The target is a DUF4314 domain-containing protein from Schlesneria.

Target sequence: MARKKASGGLEGKRIRVRDGVTSPEFADVSFGGWTGVVTEVTGKPPSLKLVIEWDGETLGKMPRDYVTRCESQQLFYQMACLNEADVELLG

Starting nanobody (the binder), numbered sequentially along the chain: QVQLQESGGGLVQPGGSLRLSCAASGTDLKLVAAGWYRQAPGKERELVASIISKDRINYAESVEGRFTISRDNVKNTLYLQMNSLKPEDTAMYYCRDYVEKSWGQGTQVTVSS

All structures and binding effects described here are computed predictions, not measurements.

## Trial 1: Positions 56 and 98

Problem: The starting design, our first template, has no reliable pose, so its contacts are unknown. What happens with R56F in CDR2 and Y98M in CDR3?

Solution: Computed binding goes down, and the template stays. The variant has no dependable pose either, so contacts cannot explain the result.

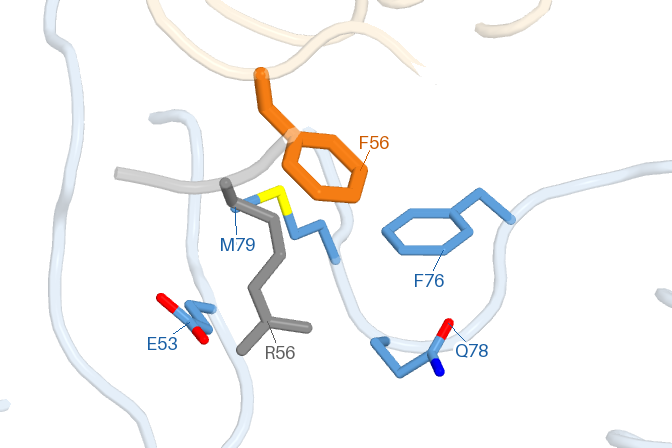
R56F near target Glu53, Phe76, Gln78 and Met79, with the old side chain gray, the new one orange and target residues blue. The close-ups each come from a single predicted structure, whose polar contacts are dashed; a bond that most other predictions lack is treated as absent in the text.

## Trial 2: Position 101

Problem: Binder Lys101, in CDR3, has no known partner while the pose is unsettled. What does K101I do?

Solution: The modelled interface improves greatly, and this becomes the template. A credible pose appears, with Ile101 against the target's loop residues Pro24 and Glu25. A compact hydrophobic group probably suits the proline ring and the glutamate's carbon stem better than a flexible, charged lysine.

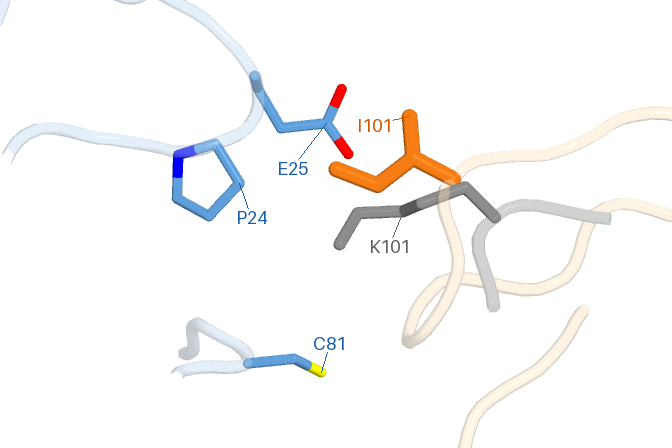
K101I beside target Pro24, Glu25 and Cys81.

## Trial 3: Position 29

Problem: In CDR1, binder Leu29 rests on target Thr42 and Lys49. How does L29E, which adds a negative charge, fare?

Solution: The modelled interface deteriorates, so Leu29 stays. Glu29 touches target Gly43 instead. Binder Asp28 and Glu100 gain salt bridges to target Lys44 and Lys49, respectively, but these apparently cannot make up for leaving Thr42 and Lys49.

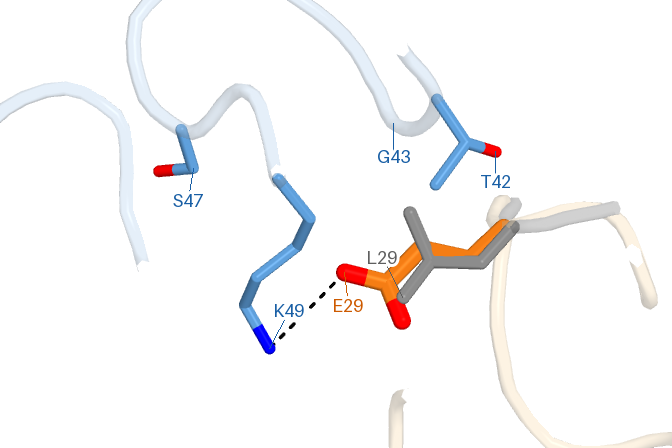
L29E with target Thr42, Gly43, Ser47 and Lys49.

## Trial 4: Position 53

Problem: Binder Ser53, in CDR2, lies against Glu40 on a target strand. What follows from S53W?

Solution: Computed binding goes down sharply, and the mutation is dropped. No reliable pose remains. The likely cause is crowding, since an indole ring needs far more room than serine.

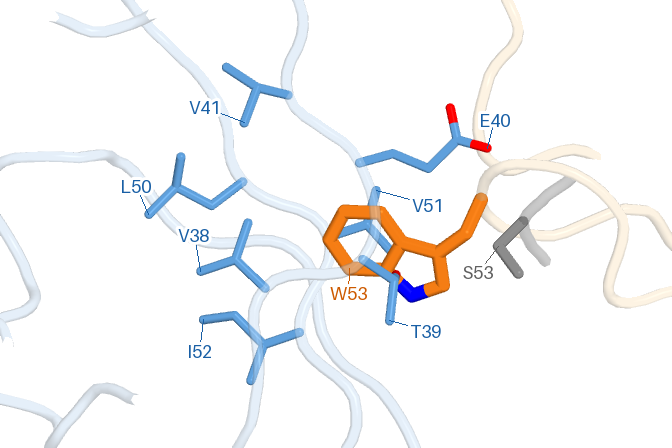
S53W laid onto the template's pose, near target Thr39, Glu40, Val41 and Val51.

## Trial 5: Position 29

Problem: Binder Leu29 still contacts target Thr42 and Lys49. What about L29N, similar in size but polar?

Solution: The modelled interface improves, and L29N joins the template. Asn29 keeps Thr42 and hydrogen-bonds to the backbone of target Gly43. Binder Asp28 gains a salt bridge to target Lys44, while binder Lys54 loses a backbone hydrogen bond to target Glu40. The short amide probably helps by engaging the target's loop without leaving Thr42, as glutamate does.

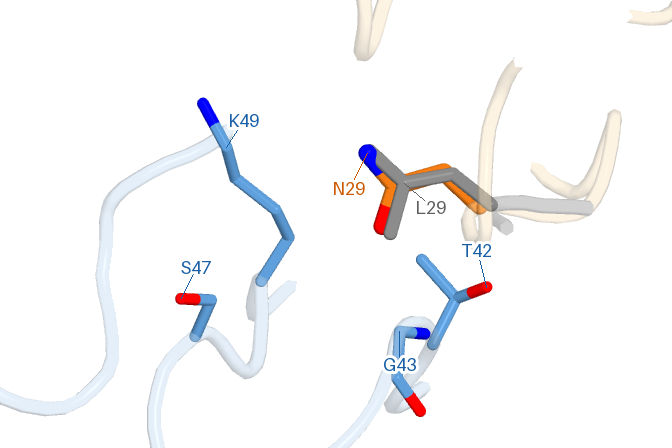
L29N with target Thr42, Gly43, Ser47 and Lys49.

## Trial 6: Positions 33 and 56

Problem: Binder Ala33, in CDR1, grazes target Val51 and Met79, and binder Arg56 grazes target Glu53 and Gln78. What do A33G and R56P do together?

Solution: Computed binding goes down steeply, and neither is kept. The pose becomes uncertain. Glycine loosens a backbone and proline constrains it, so either could disturb the binder's loops.

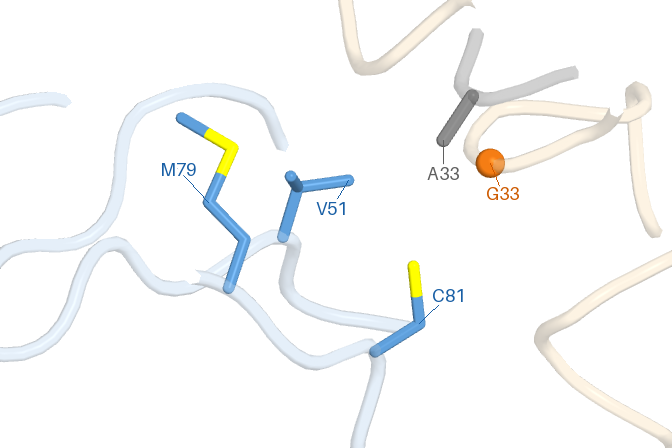
A33G near target Val51, Met79 and Cys81.

## Trial 7: Position 28

Problem: Binder Asp28, in CDR1, lies against target Lys44 and forms a salt bridge with it. What is the effect of removing the charge with D28N?

Solution: Computed binding is essentially unchanged, and the template keeps Asp28. Asn28 still contacts Lys44, without the salt bridge. That charge pair seems to add little, perhaps because water competes for both partners.

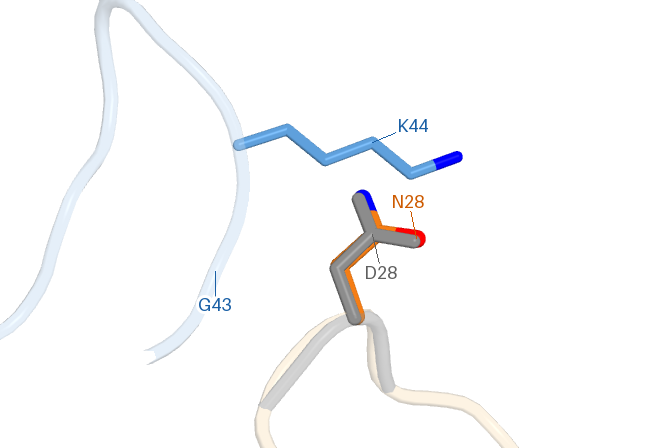
D28N beside target Gly43 and Lys44.

## Trial 8: Position 98

Problem: Binder Tyr98 leans on Phe76 in a target loop. How does Y98S, which removes the ring, compare?

Solution: The modelled interface holds about steady, and Tyr98 is retained. Ser98 only brushes target Glu25 and Cys81, while binder Ser53 picks up target Glu53. The ring appears dispensable here, possibly because binder Leu47 and Ser50 also cover Phe76.

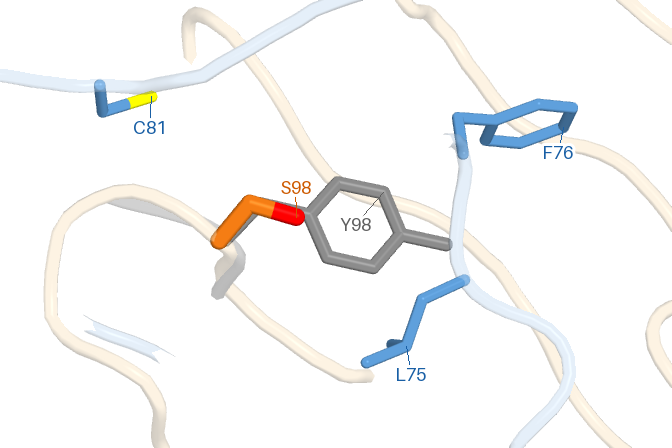
Y98S with target Leu75, Phe76 and Cys81.

## Trial 9: Position 96

Problem: In CDR3, binder Arg96 forms a salt bridge with target Glu25 and rests on target Leu75. What does R96S do?

Solution: The modelled interface deteriorates badly, so Arg96 stays. Ser96 makes no lasting contact. Binder Ala33 settles against target Val51 and the Lys54 backbone bond to target Glu40 returns, but these do not compensate. Serine presumably lacks both the reach and the charge needed.

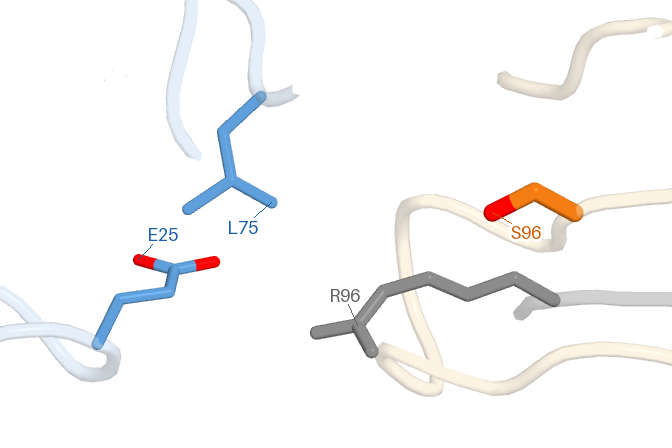
R96S near target Glu25 and Leu75.

## Trial 10: Positions 50 and 101

Problem: Binder Ser50, in CDR2, contacts target Phe76, and binder Ile101 contacts target Pro24 and Glu25. What comes of S50D with I101P?

Solution: Computed binding goes down, and the template stands. Asp50 has no stable partner, and Pro101 keeps only Glu25. Binder Leu47 and Tyr98 also leave Phe76, although binder Arg56 reaches it and hydrogen-bonds to target Gln78. A carboxylate may sit poorly beside the aromatic ring, but the loss of Pro24 could matter too.

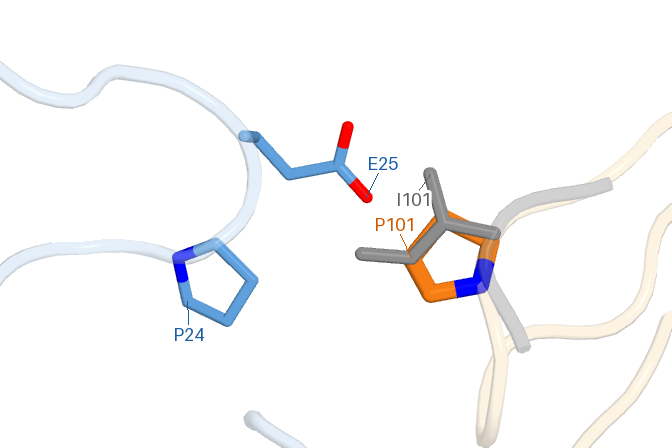
I101P beside target Pro24 and Glu25.

## Trial 11: Positions 50 and 96

Problem: Binder Ser50 touches target Phe76, while binder Arg96 engages target Glu25 and Leu75. How does S50D fare alongside R96N?

Solution: There is a large deterioration in the modelled interface, and both are discarded. Asp50 again lacks a partner, and Asn96 just skims target Gln74. The pose shifts: new contacts form, including a backbone hydrogen bond from binder Tyr98 to Phe76, but CDR1 loses its bonds to target Gly43 and Lys44. Losing arginine might suffice, given trial 9, though the two mutations cannot be separated.

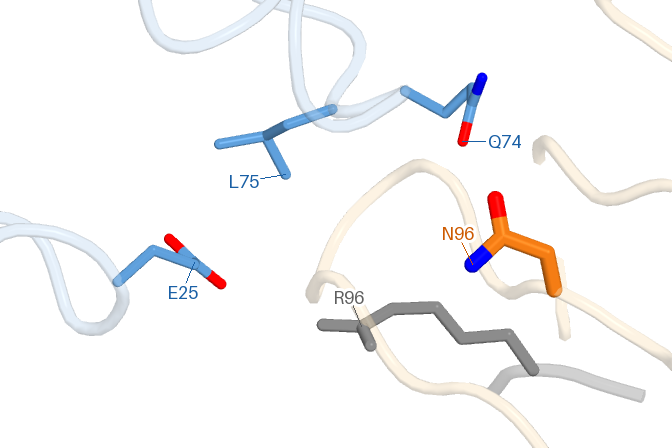
R96N with target Glu25, Gln74 and Leu75.

## Trial 12: Positions 30 and 54

Problem: Binder Lys30, in CDR1, makes a backbone hydrogen bond to target Thr42, and binder Lys54, in CDR2, lightly touches target Glu40. What happens with K30A and K54R?

Solution: Computed binding goes down a long way, and both lysines remain. The variant has no trustworthy pose. Alanine could still make a backbone bond and arginine preserves the charge, so the old contacts do not explain this.

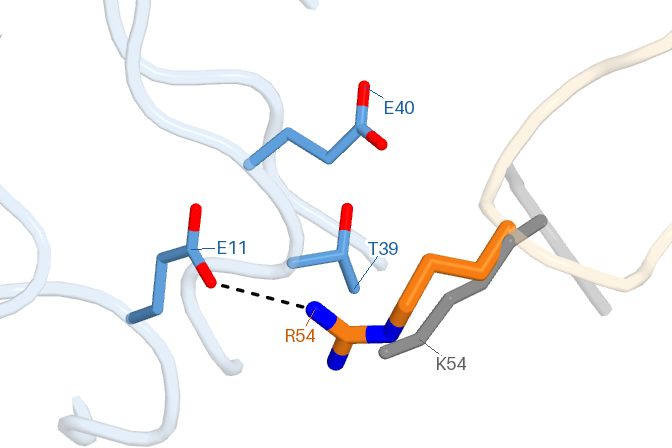
K54R near target Glu11, Thr39 and Glu40.

## Trial 13: Position 96

Problem: Binder Arg96 pairs with target Glu25 and lies along target Leu75. What does an aromatic ring, R96F, do here?

Solution: The modelled interface deteriorates, and the template is unchanged. Phe96 keeps Leu75 but cannot form the salt bridge, and binder Ile101 slips off target Pro24. The drop is smaller than with serine, suggesting that both nonpolar contact and charge contribute.

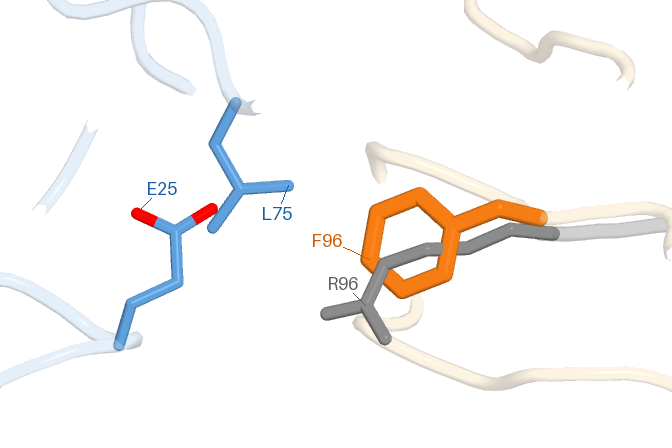
R96F near target Glu25 and Leu75.

## Trial 14: Position 101

Problem: Binder Ile101 sits against target Pro24 and Glu25. How does a larger hydrophobic side chain, I101F, compare?

Solution: Computed binding goes down markedly, so Ile101 stays. Phe101 touches the same target residues, so the contacts give no clear reason. The flat ring may simply fit less well than a branched chain.

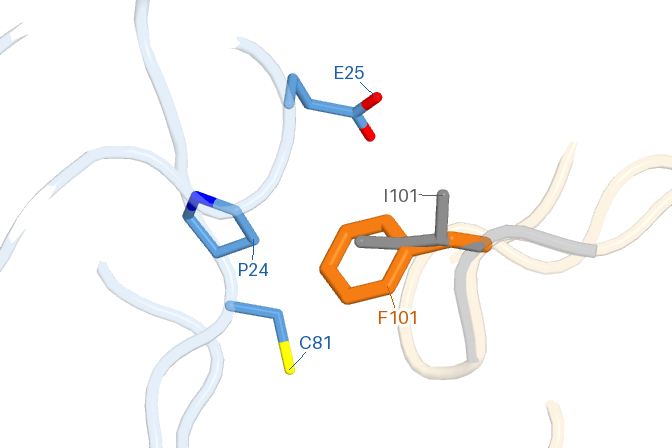
I101F beside target Pro24, Glu25 and Cys81.

## Trial 15: Position 100

Problem: Binder Glu100, in CDR3, has no persistent contact with the target. What does shortening it with E100D do?

Solution: Computed binding goes up, and E100D enters the template. Asp100 has no steady target partner either, leaving the gain unexplained by contacts. An indirect effect on the shape of CDR3 is one possibility.

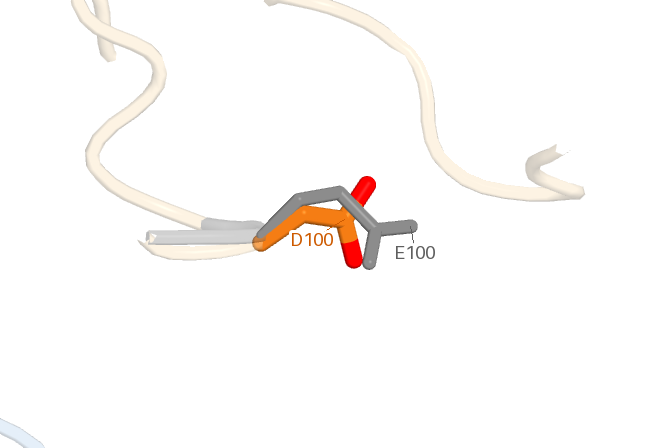
E100D, with no target residue close enough to be drawn.

## Trial 16: Positions 29 and 98

Problem: Binder Asn29 lies on target Thr42, and binder Tyr98 on target Phe76. What results from N29S with Y98H?

Solution: The modelled interface deteriorates severely, and neither mutation is adopted. No dependable pose survives. Position 98 tolerates serine, which casts some suspicion on losing Asn29, but histidine could cause trouble of its own.

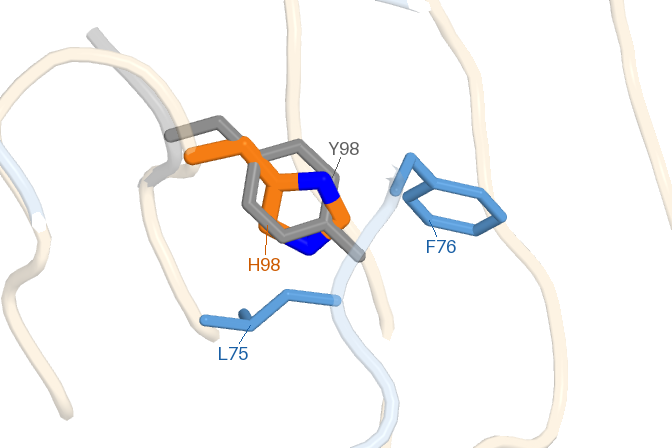
Y98H laid onto the template's pose, near target Leu75 and Phe76.

## Trial 17: Positions 33 and 50

Problem: Binder Ala33 only grazes target Val51, Met79 and Cys81, while binder Ser50 contacts target Phe76. What do A33W and S50A do together?

Solution: The modelled interface improves, and both are carried forward. Trp33 spreads across target Val51, Phe76, Met79, Ala80 and Cys81, and Ala50 keeps Phe76. Target Glu40 regains its backbone bond with binder Lys54 but loses a salt bridge to binder Arg71. The indole plausibly fills a hydrophobic patch, with alanine a fitting nonpolar neighbor, though neither is tested alone.

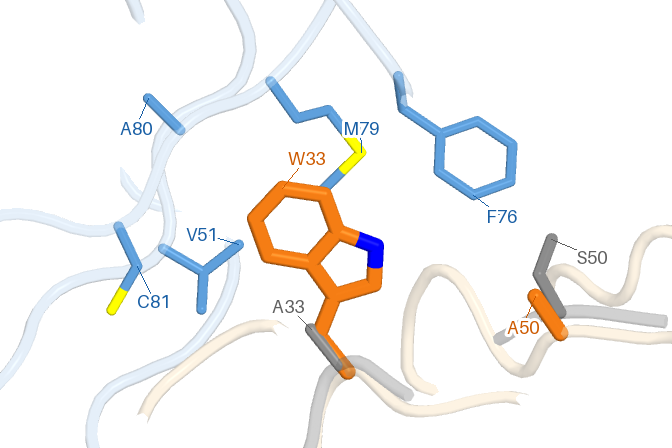
A33W and S50A with target Val51, Phe76, Met79, Ala80 and Cys81.

## Trial 18: Position 29

Problem: Binder Asn29 touches target Thr42 and hydrogen-bonds to the backbone of target Gly43. What about N29Y?

Solution: Computed binding goes down heavily, and Asn29 is retained. Tyr29 keeps Thr42 but loses the hydrogen bond, and a new contact between binder Asn58 and target Phe76 does not offset this. Tyrosine is probably too long to place its polar group where the amide sits.

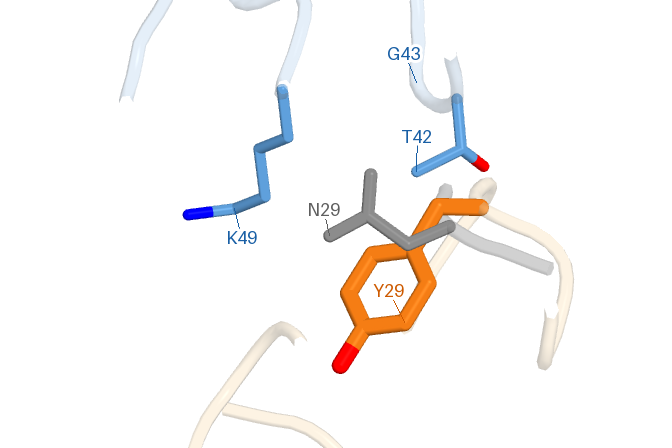
N29Y with target Thr42, Gly43 and Lys49.

## Trial 19: Position 96

Problem: Binder Arg96 holds its salt bridge to target Glu25. How does the branched, nonpolar side chain of R96I fare?

Solution: The modelled interface deteriorates greatly, and Arg96 stays. Ile96 merely brushes target Leu75, and the binder's framework residue Leu47 loses its packing and backbone hydrogen bond with target Gln74. Isoleucine seems to supply neither arginine's charge nor the Leu75 coverage of phenylalanine.

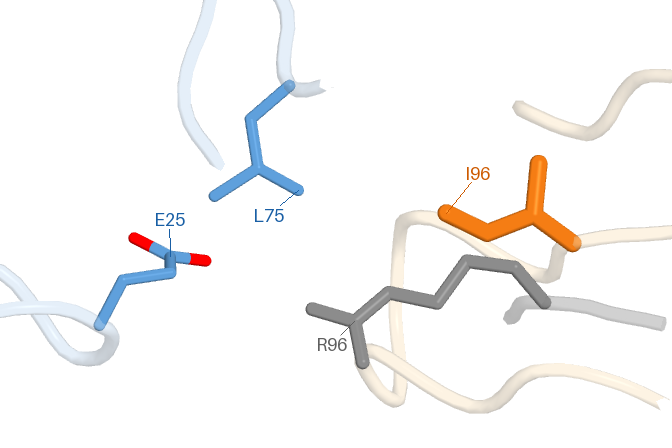
R96I near target Glu25 and Leu75.

## The resulting design

The best design is the template from trial 17, carrying L29N, A33W, S50A, E100D and K101I. Its computed binding is far above that of the start, and its pose is predicted with confidence.

Final sequence: QVQLQESGGGLVQPGGSLRLSCAASGTDNKLVWAGWYRQAPGKERELVAAIISKDRINYAESVEGRFTISRDNVKNTLYLQMNSLKPEDTAMYYCRDYVDISWGQGTQVTVSS

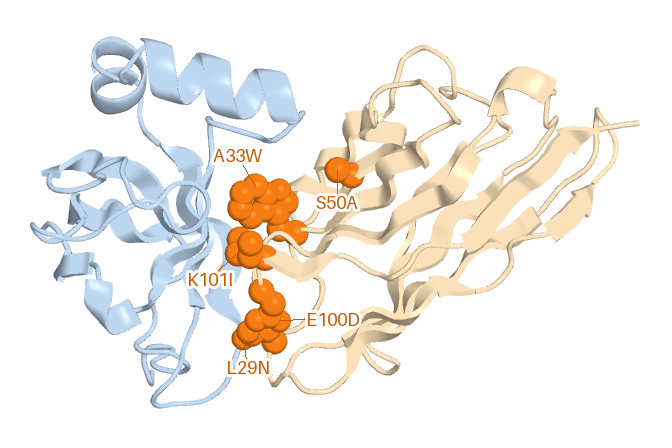
The whole final complex, with the target pale blue, the binder pale orange and side chains that differ from the start as orange spheres.

## What this target wants

The predictions favor nonpolar cover for target Val51, Phe76 and Met79 to Cys81, supplied by a large aromatic at binder position 33 and a small, uncharged residue at 50, alongside Leu47 and Ile52. Framework Tyr37 and Leu47 add hydrogen bonds to target Gln74.

At target Pro24 and Glu25, they favor a branched hydrophobic residue at binder position 101 and arginine at 96, where every replacement tried lowers computed binding. At target Thr42 and Gly43, they favor a short amide at binder position 29. Aspartate is preferred to glutamate at 100, for unclear reasons, while the charge at 28 and the ring at 98 appear optional.

The predictions disfavor bulky aromatics at binder positions 29, 53 and 101, and glutamate at 29. Aspartate at 50 and glycine or proline substitutions in the binding loops are also suspect, though they appear only in paired mutations.